# Designing a minibinder for an MmcQ/YjbR family protein

The target is an MmcQ/YjbR family DNA-binding protein from Chloroflexota.

Target sequence: MARATSKQAEQRRARLVTICEALPEVDTTGSQHLNFRVRGKVIAYYLDDHHCDGMIVVSVKTTPALQAMLVEDDPACFSLTPYMAHRGWVSVRIDGRSVDWDKVAALVRASYRLVAPKRLATQLPEA

Starting binder: HSPEEFVKHYIDQLEMVREDAESEGEDPEEAAEAFFEEVIETLGEIYKKNKSSGEEVLEILEAIKKELESNPSLKDFVPPFAKVYQRLAKAL

Modelled complex:
Amino acid sequence: MARATSKQAEQRRARLVTICEALPEVDTTGSQHLNFRVRGKVIAYYLDDHHCDGMIVVSVKTTPALQAMLVEDDPACFSLTPYMAHRGWVSVRIDGRSVDWDKVAALVRASYRLVAPKRLATQLPEA
Amino acid sequence: HSPEEFVKHYIDQLEMVREDAESEGEDPEEAAEAFFEEVIETLGEIYKKNKSSGEEVLEILEAIKKELESNPSLKDFVPPFAKVYQRLAKAL
């Protein structure tokens, strides 16, 4: 059982869903863990104690340079996604006292740009 | 966490690895082999440090094998799993 089944965790889970589903043609599946997909390809995961570590994270696809920078600059918040790090995935903690939702949204959007068909990716506003 | 929770974790993680590999046009069996090697390395370290945990590690690995064999969508991962499982068994 995940430690963060509190009302705050439920609100943060719902906020992530809102962020992801605001992107063109993104759908959500799952229950304890959520997969967010565009045209069958995953852009983000909501992982609630998935790695048996008691953490709640959002995992997103990034570039190797961005992945390294995030982890180096704030290792308390960012970590290499287990078993997926060499594939460009990074995990962002969302179980802390506060969450930088602008950064989460920016990272989700960046993952969308990497994963989505180019036609859909060009519909996003410039960062 | 129970052995059943660990098995679910590793199977779910395998499916994440497979999906990403297919999305990138990579061979999912090669990606799965690399994943299993990392898992085996991690569990092997746990076994070396705590011999009471070794039986649990073996139970987890056998349960993963059974899940791969019983699920038609995962059966192609049995050969890469068997290859790396032999290396862990040798280390134990």
């Amino acid at each position: 059982m995940a430690r963060a089944t509190s009302k705050q965790a439920e609100q943060r889970r719902a906020r992530l869903v809102t962020i992801c589903e605001a992107l063109p043609e993104v759908d959500t599946t799952g229950s304890q863990h959520l997969n967010f997909r565009v045209r069958g390809k995953v852009i983000a995961y909501y992982l609630d104690d998935h790695h048996c570590d008691g953490m709640i994270v959002v995992s997103v696809k990034t570039t190797p340079a961005l992945q390294a920078m995030l982890v180096e600059d704030d290792p308390a918040c960012f970590s290499l996604t287990p078993y997926m790090a060499h594939r460009g995935w990074v995990s962002v903690r969302i179980d802390g006292r506060s969450v930088d939702w602008d950064k989460v949204a920016a990272l989700v959007r960046a993952s969308y740009r990497l994963v989505a068909p180019k036609r859909l990716a060009t519909q996003l506003p410039e960062a | 966490h129970s052995p059943e929770e660990f098995v679910k974790h590793y199977i779910d993680q395998l499916e994440m690895v497979r999906e990403d590999a297919e999305s990138e046009g990579e061979d999912p069996e090669e990606a799965a082999e690399a994943f299993f090697e990392e898992v085996i390395e991690t569990l092997g370290e746990i076994y070396k440090k705590n011999k009471s945990s070794g039986e649990e590690v073996l139970e987890i690995l056998e349960a993963i094998k059974k899940e791969l064999e019983s699920n038609p969508s995962l059966k192609d991962f049995v050969p890469p799993f068997a290859k790396v499982y032999q290396r862990l068994a040798k280390a134990l």

Every structure here, and every judgement of whether binding rises, falls or holds, is computed rather than measured.

## Variant 1: Y10W/A21R

In the binder's first helix, Y10 grazes target Y83 and A21 grazes target R87. Is Y10W/A21R favourable for binding?

Prediction: No, highly unfavourable. No reliable complex emerges. Added bulk or a positive charge near R87 could be responsible. The starting binder remains the working design.

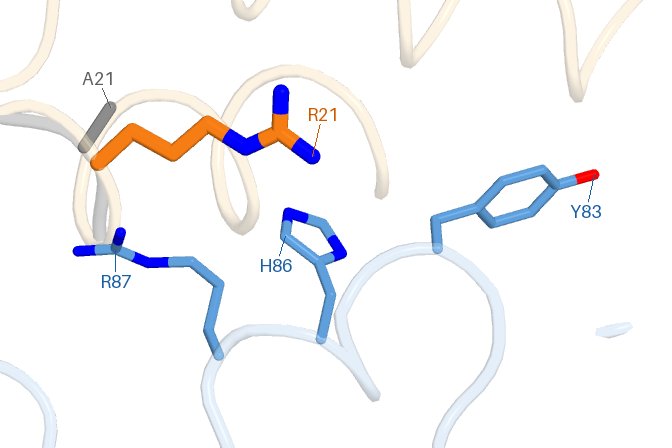
A21R near target Y83, H86 and R87, with the old side chain gray, the new one orange and target residues blue. Throughout, dashed lines are the polar contacts of just the one model drawn; the text follows the consensus of the predictions, so the two can differ.

## Variant 2: E19L/D20Q/F35Q

Binder E19 forms a salt bridge with target R37. Binder D20 bridges target K61 and R87, hydrogen-bonds to W89 and rests against M84. F35, in the binder's second helix, lies against target Y83. What would you expect from E19L/D20Q/F35Q?

Prediction: Expect much weaker binding. The binder cannot be placed reliably, perhaps because it loses acidic and aromatic contacts together. All three substitutions are discarded.

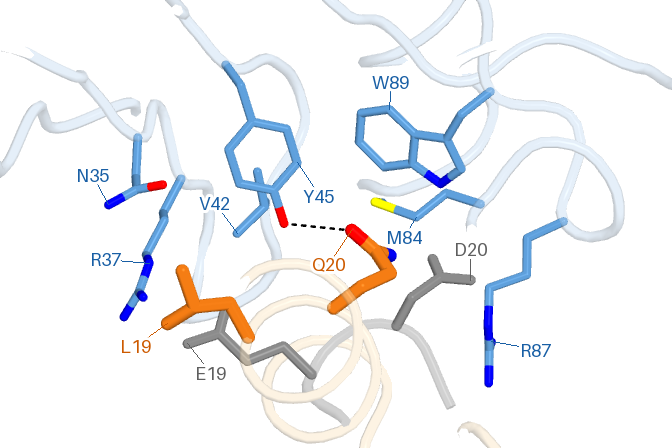
D20Q and E19L near target R37, M84, R87 and W89.

## Variant 3: S23Q/A31E

Binder S23 rests against target K41, and binder A31 brushes target R87. How does S23Q/A31E affect the bound state?

Prediction: It is essentially unaltered. Q23 adds a hydrogen bond to the backbone of target V42, and E31 one to target H86. Losses elsewhere, including binder E26's salt bridge to R87, may cancel these gains. Neither substitution is kept.

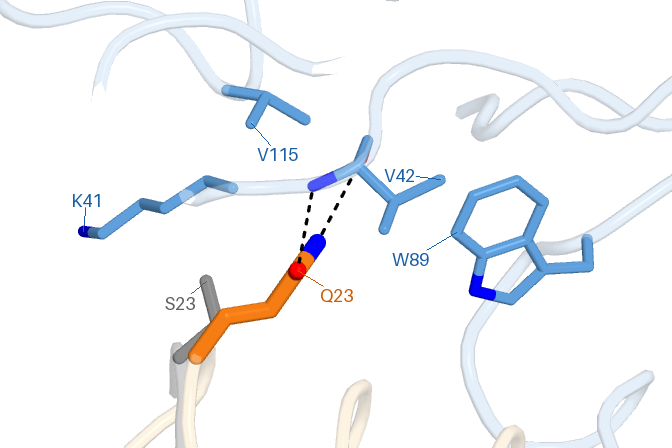
S23Q near target K41 and V42.

## Variant 4: V17Q

V17, in the binder's first helix, sits against target M84. Does V17Q strengthen binding?

Prediction: No, binding gets much weaker, with no dependable pose. A longer, polar side chain probably suits this hydrophobic contact poorly, so valine stays.

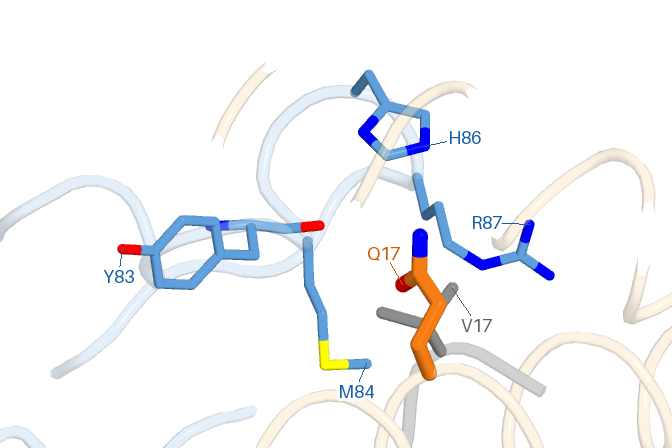
V17Q near target Y83, M84 and R87.

## Variant 5: E38W

E38, in the binder's second helix, leans on target Y83. What happens to binding with E38W?

Prediction: It likely falls sharply. No credible complex forms, suggesting that the rigid indole is too bulky here. The substitution is dropped.

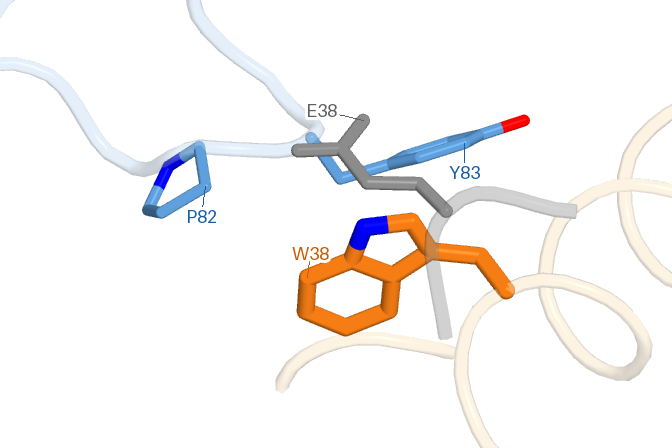
E38W beside target P82 and Y83.

## Variant 6: E19R/D20E/F35P

Binder E19 pairs with target R37, binder D20 with target K61 and R87, and binder F35 touches target Y83. Is E19R/D20E/F35P a favourable change?

Prediction: No, strongly unfavourable, and the pose is uncertain. Arginine may repel R37, glutamate may overreach, and proline may break the helix, but their effects cannot be separated. None is retained.

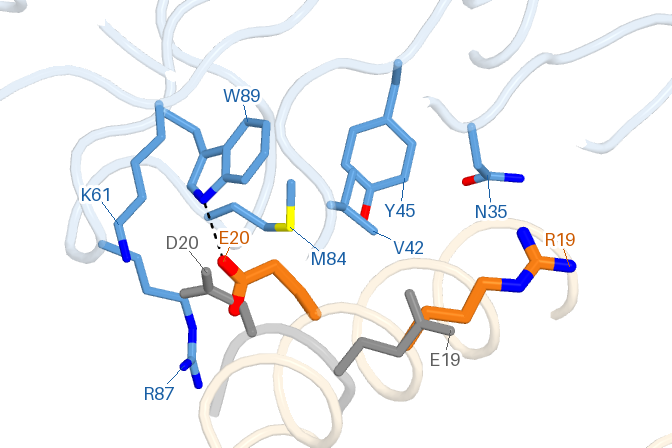
D20E and E19R near target V42, K61, R87 and W89.

## Variant 7: M16D/E24H

Binder M16 nestles against target Y45 and H50, while binder E24 forms a salt bridge with target K61. What should you expect from M16D/E24H?

Prediction: Expect far weaker binding, without a trustworthy pose. Putting a charge against aromatic rings and removing a salt bridge could each be costly. The working design stands.

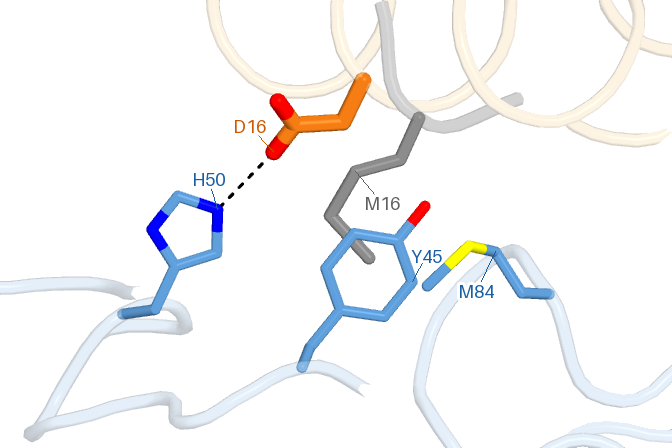
M16D near target Y45, H50 and M84.

## Variant 8: D20Y

Binder D20 sits among target M84, R87 and W89, with salt bridges to K61 and R87. How would you characterise the effect of D20Y on the bound state?

Prediction: It is destabilised. Y20 still touches M84, R87 and W89 and hydrogen-bonds to W89, but the salt bridges vanish, as do binder Q13's hydrogen bonds. Packing apparently cannot replace the charge, so aspartate stays.

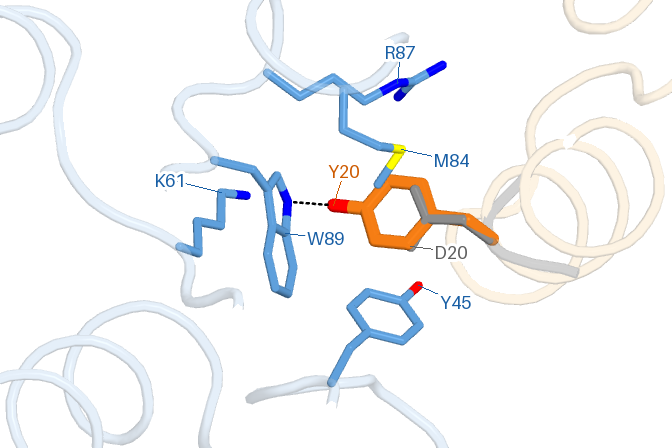
D20Y near target K61, M84, R87 and W89, with the old binder overlaid on the new pose.

## Variant 9: E19D

Binder E19 reaches from the first helix to form a salt bridge with target R37. Does E19D strengthen binding?

Prediction: Yes, it does. D19 keeps the same bridge, so the contacts do not explain the gain, though a shorter side chain may lose less freedom on binding. E19D enters the working design.

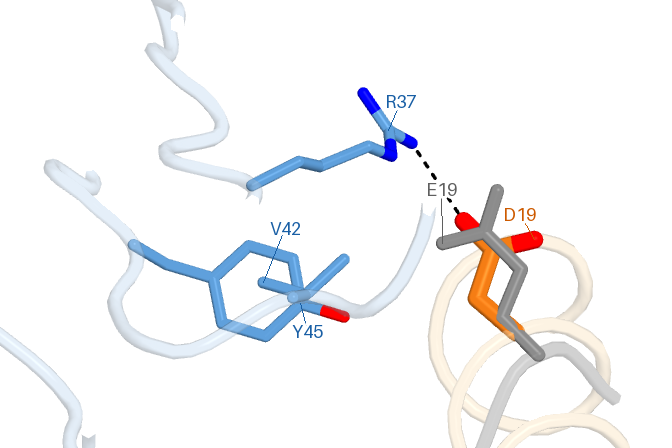
E19D near target R37, V42 and Y45.

## Variant 10: S23K

Binder S23 lies against target K41. What happens to binding in the S23K variant?

Prediction: It likely drops steeply, and no convincing pose remains. Since glutamine is tolerated here, positive charge near target K41 and K61 is a likelier cause than size. Serine stays.

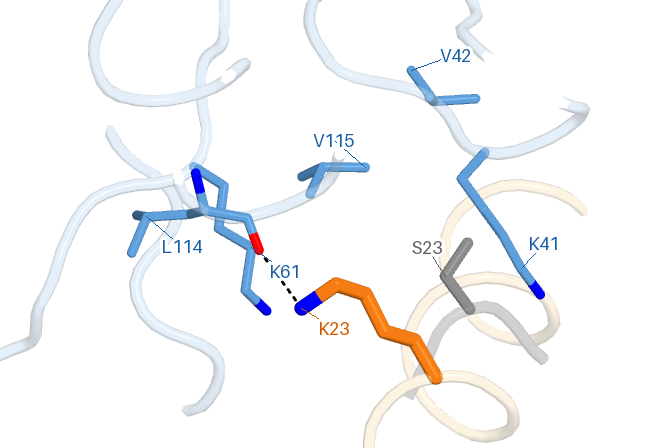
S23K near target K41, V42 and K61.

## Variant 11: Q13S/A34E

In the working design, Q13 hydrogen-bonds to target H50 and touches target Y83. Binder A34 has no lasting target contact. Is Q13S/A34E favourable?

Prediction: Yes, favourable. S13 keeps the Y83 contact but loses the hydrogen bond, E34 skims target H86 and R87, and binder M16 trades target L47 and H50 for M84. A smaller residue may ease the fit, or the added acid may suit the basic surroundings. Both are carried forward.

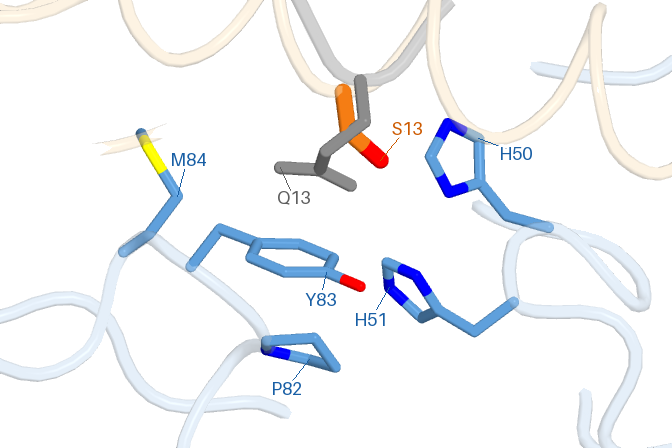
Q13S near target H50, H51 and Y83.

## Variant 12: H9G/E38M

Binder H9 hydrogen-bonds to the backbone of target H50 and touches H51 and C52. Binder E38 rests on target Y83. What would you expect from H9G/E38M?

Prediction: Expect stronger binding. The G9 backbone hydrogen-bonds to target H51, and M38 spans target Y83 and H86. Binder Y10 now meets H51 and Y83, and binder D12 hydrogen-bonds to target H33. Glycine may allow a closer approach, while flexible methionine may fit where tryptophan does not. Both join the working design.

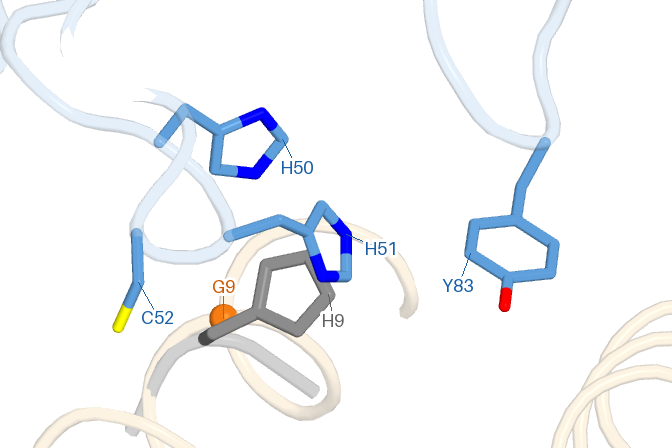
H9G near target H50, H51 and C52.

## Variant 13: H1L/K8T/D20W

Binder H1 touches target C52, binder K8 grazes target Q32 and H33, and binder D20 bridges target K61 and R87. How does H1L/K8T/D20W affect the bound state?

Prediction: It is severely destabilised, with no reliable pose. Losing the aspartate is a plausible cause, given D20Y, but the other substitutions may contribute. All are discarded.

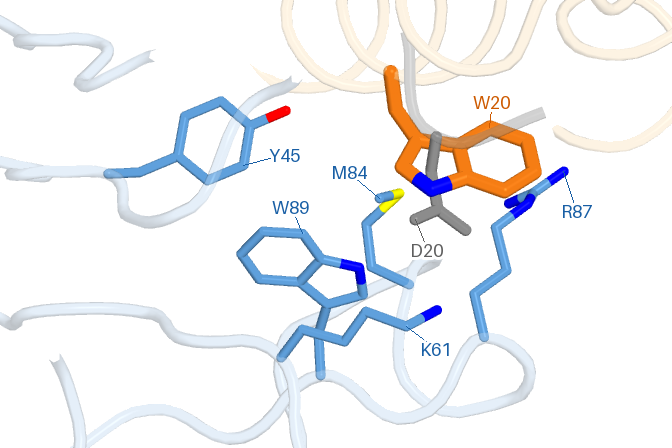
D20W near target K61, M84, R87 and W89.

## Variant 14: D12E/Y47A/L58I

Binder D12 hydrogen-bonds to target H33. Y47 and L58, in the binder's second and third helices, make no persistent target contact. Does D12E/Y47A/L58I strengthen binding?

Prediction: Yes, binding strengthens. E12 keeps the hydrogen bond and lies against target H33 and H50, while binder K8 gains a hydrogen bond to target Q32. Glutamate's reach may help, although A47 and I58, still away from the target, could act through the fold. All three are adopted.

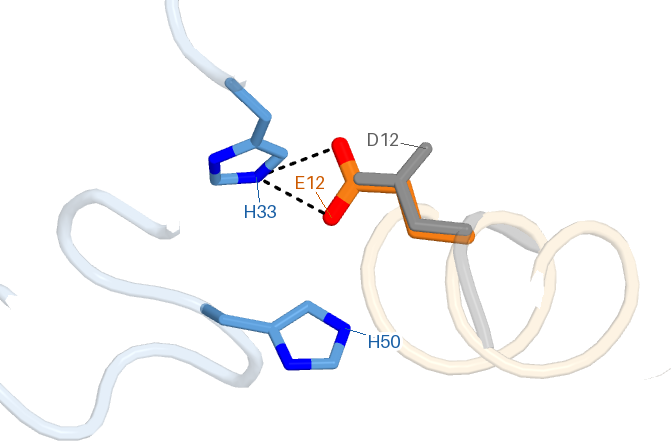
D12E beside target H33 and H50.

## Variant 15: S23Q/E56T

Binder S23 touches target K41, while E56, in the binder's third helix, has no regular target partner. What happens to binding with S23Q/E56T?

Prediction: It likely stays put. Q23 again hydrogen-bonds to the backbone of target V42, T56 gains no partner, and binder S13 loses touch with target Y83. The extra bond seems to bring little net benefit. The working design is unchanged.

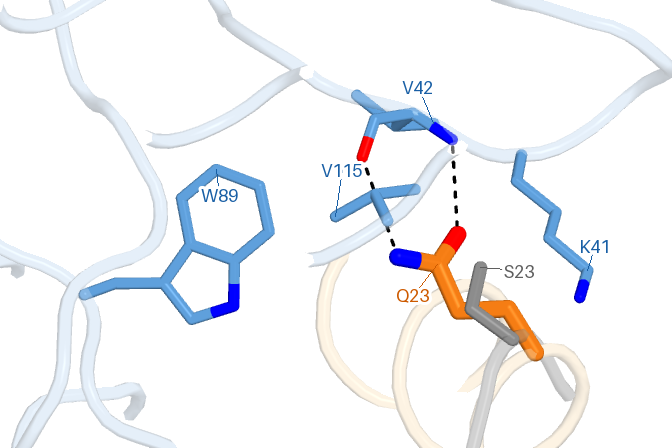
S23Q beside target K41 and V42.

## Variant 16: M16F/E24Q

Binder M16 now fits against target Y45, L47 and M84, and binder E24 pairs with target K61. Is M16F/E24Q favourable for binding?

Prediction: No, unfavourable. F16 keeps those contacts and adds target H50, but Q24 only brushes K61. The lost salt bridge may outweigh the added packing, or the ring may fit less well. Neither is kept.

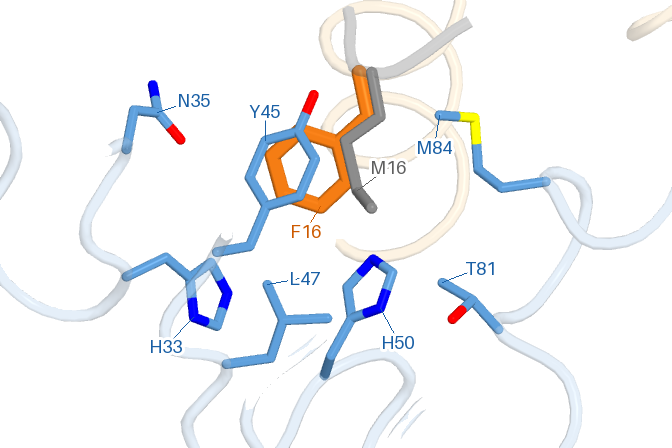
M16F near target Y45, L47, H50 and M84.

## What this target wants from a binder

The best design is variant 14, carrying H9G/D12E/Q13S/E19D/A34E/E38M/Y47A/L58I. It is predicted to bind far better than the starting binder, with a confidently modelled interface.

Final binder: HSPEEFVKGYIESLEMVRDDAESEGEDPEEAAEEFFEMVIETLGEIAKKNKSSGEEVIEILEAIKKELESNPSLKDFVPPFAKVYQRLAKAL

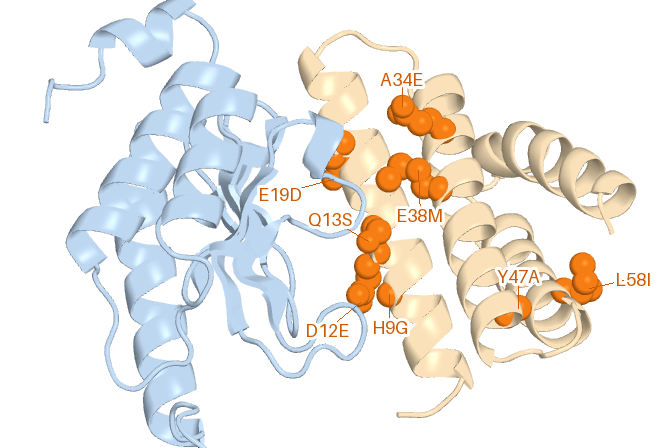
The final complex, with the target pale blue, the binder pale orange and side chains that differ from the start as orange spheres.

The predictions favour acids facing the target's basic residues: binder D19 at R37, D20 at K61 and R87, E24 at K61, and E26 at R87. Aspartate outperforms glutamate at position 19, and every variant replacing D20 fares worse.

They also favour nonpolar packing, with binder M16 against target Y45, L47 and M84, binder V17 against M84, and binder Y10, F35, M38 and V39 around target Y83.

At the target's histidines, the favoured pattern combines small residues with hydrogen-bonding partners. In the final model, binder G9 bonds to H51, S13 to H50 and H51, E12 to H33, and E34 to H86. These arrive alongside other substitutions, so their individual worth is uncertain.

The clearest changes to avoid, each predicted to weaken binding on its own, are glutamine at binder position 17, tyrosine at 20, lysine at 23 and tryptophan at 38.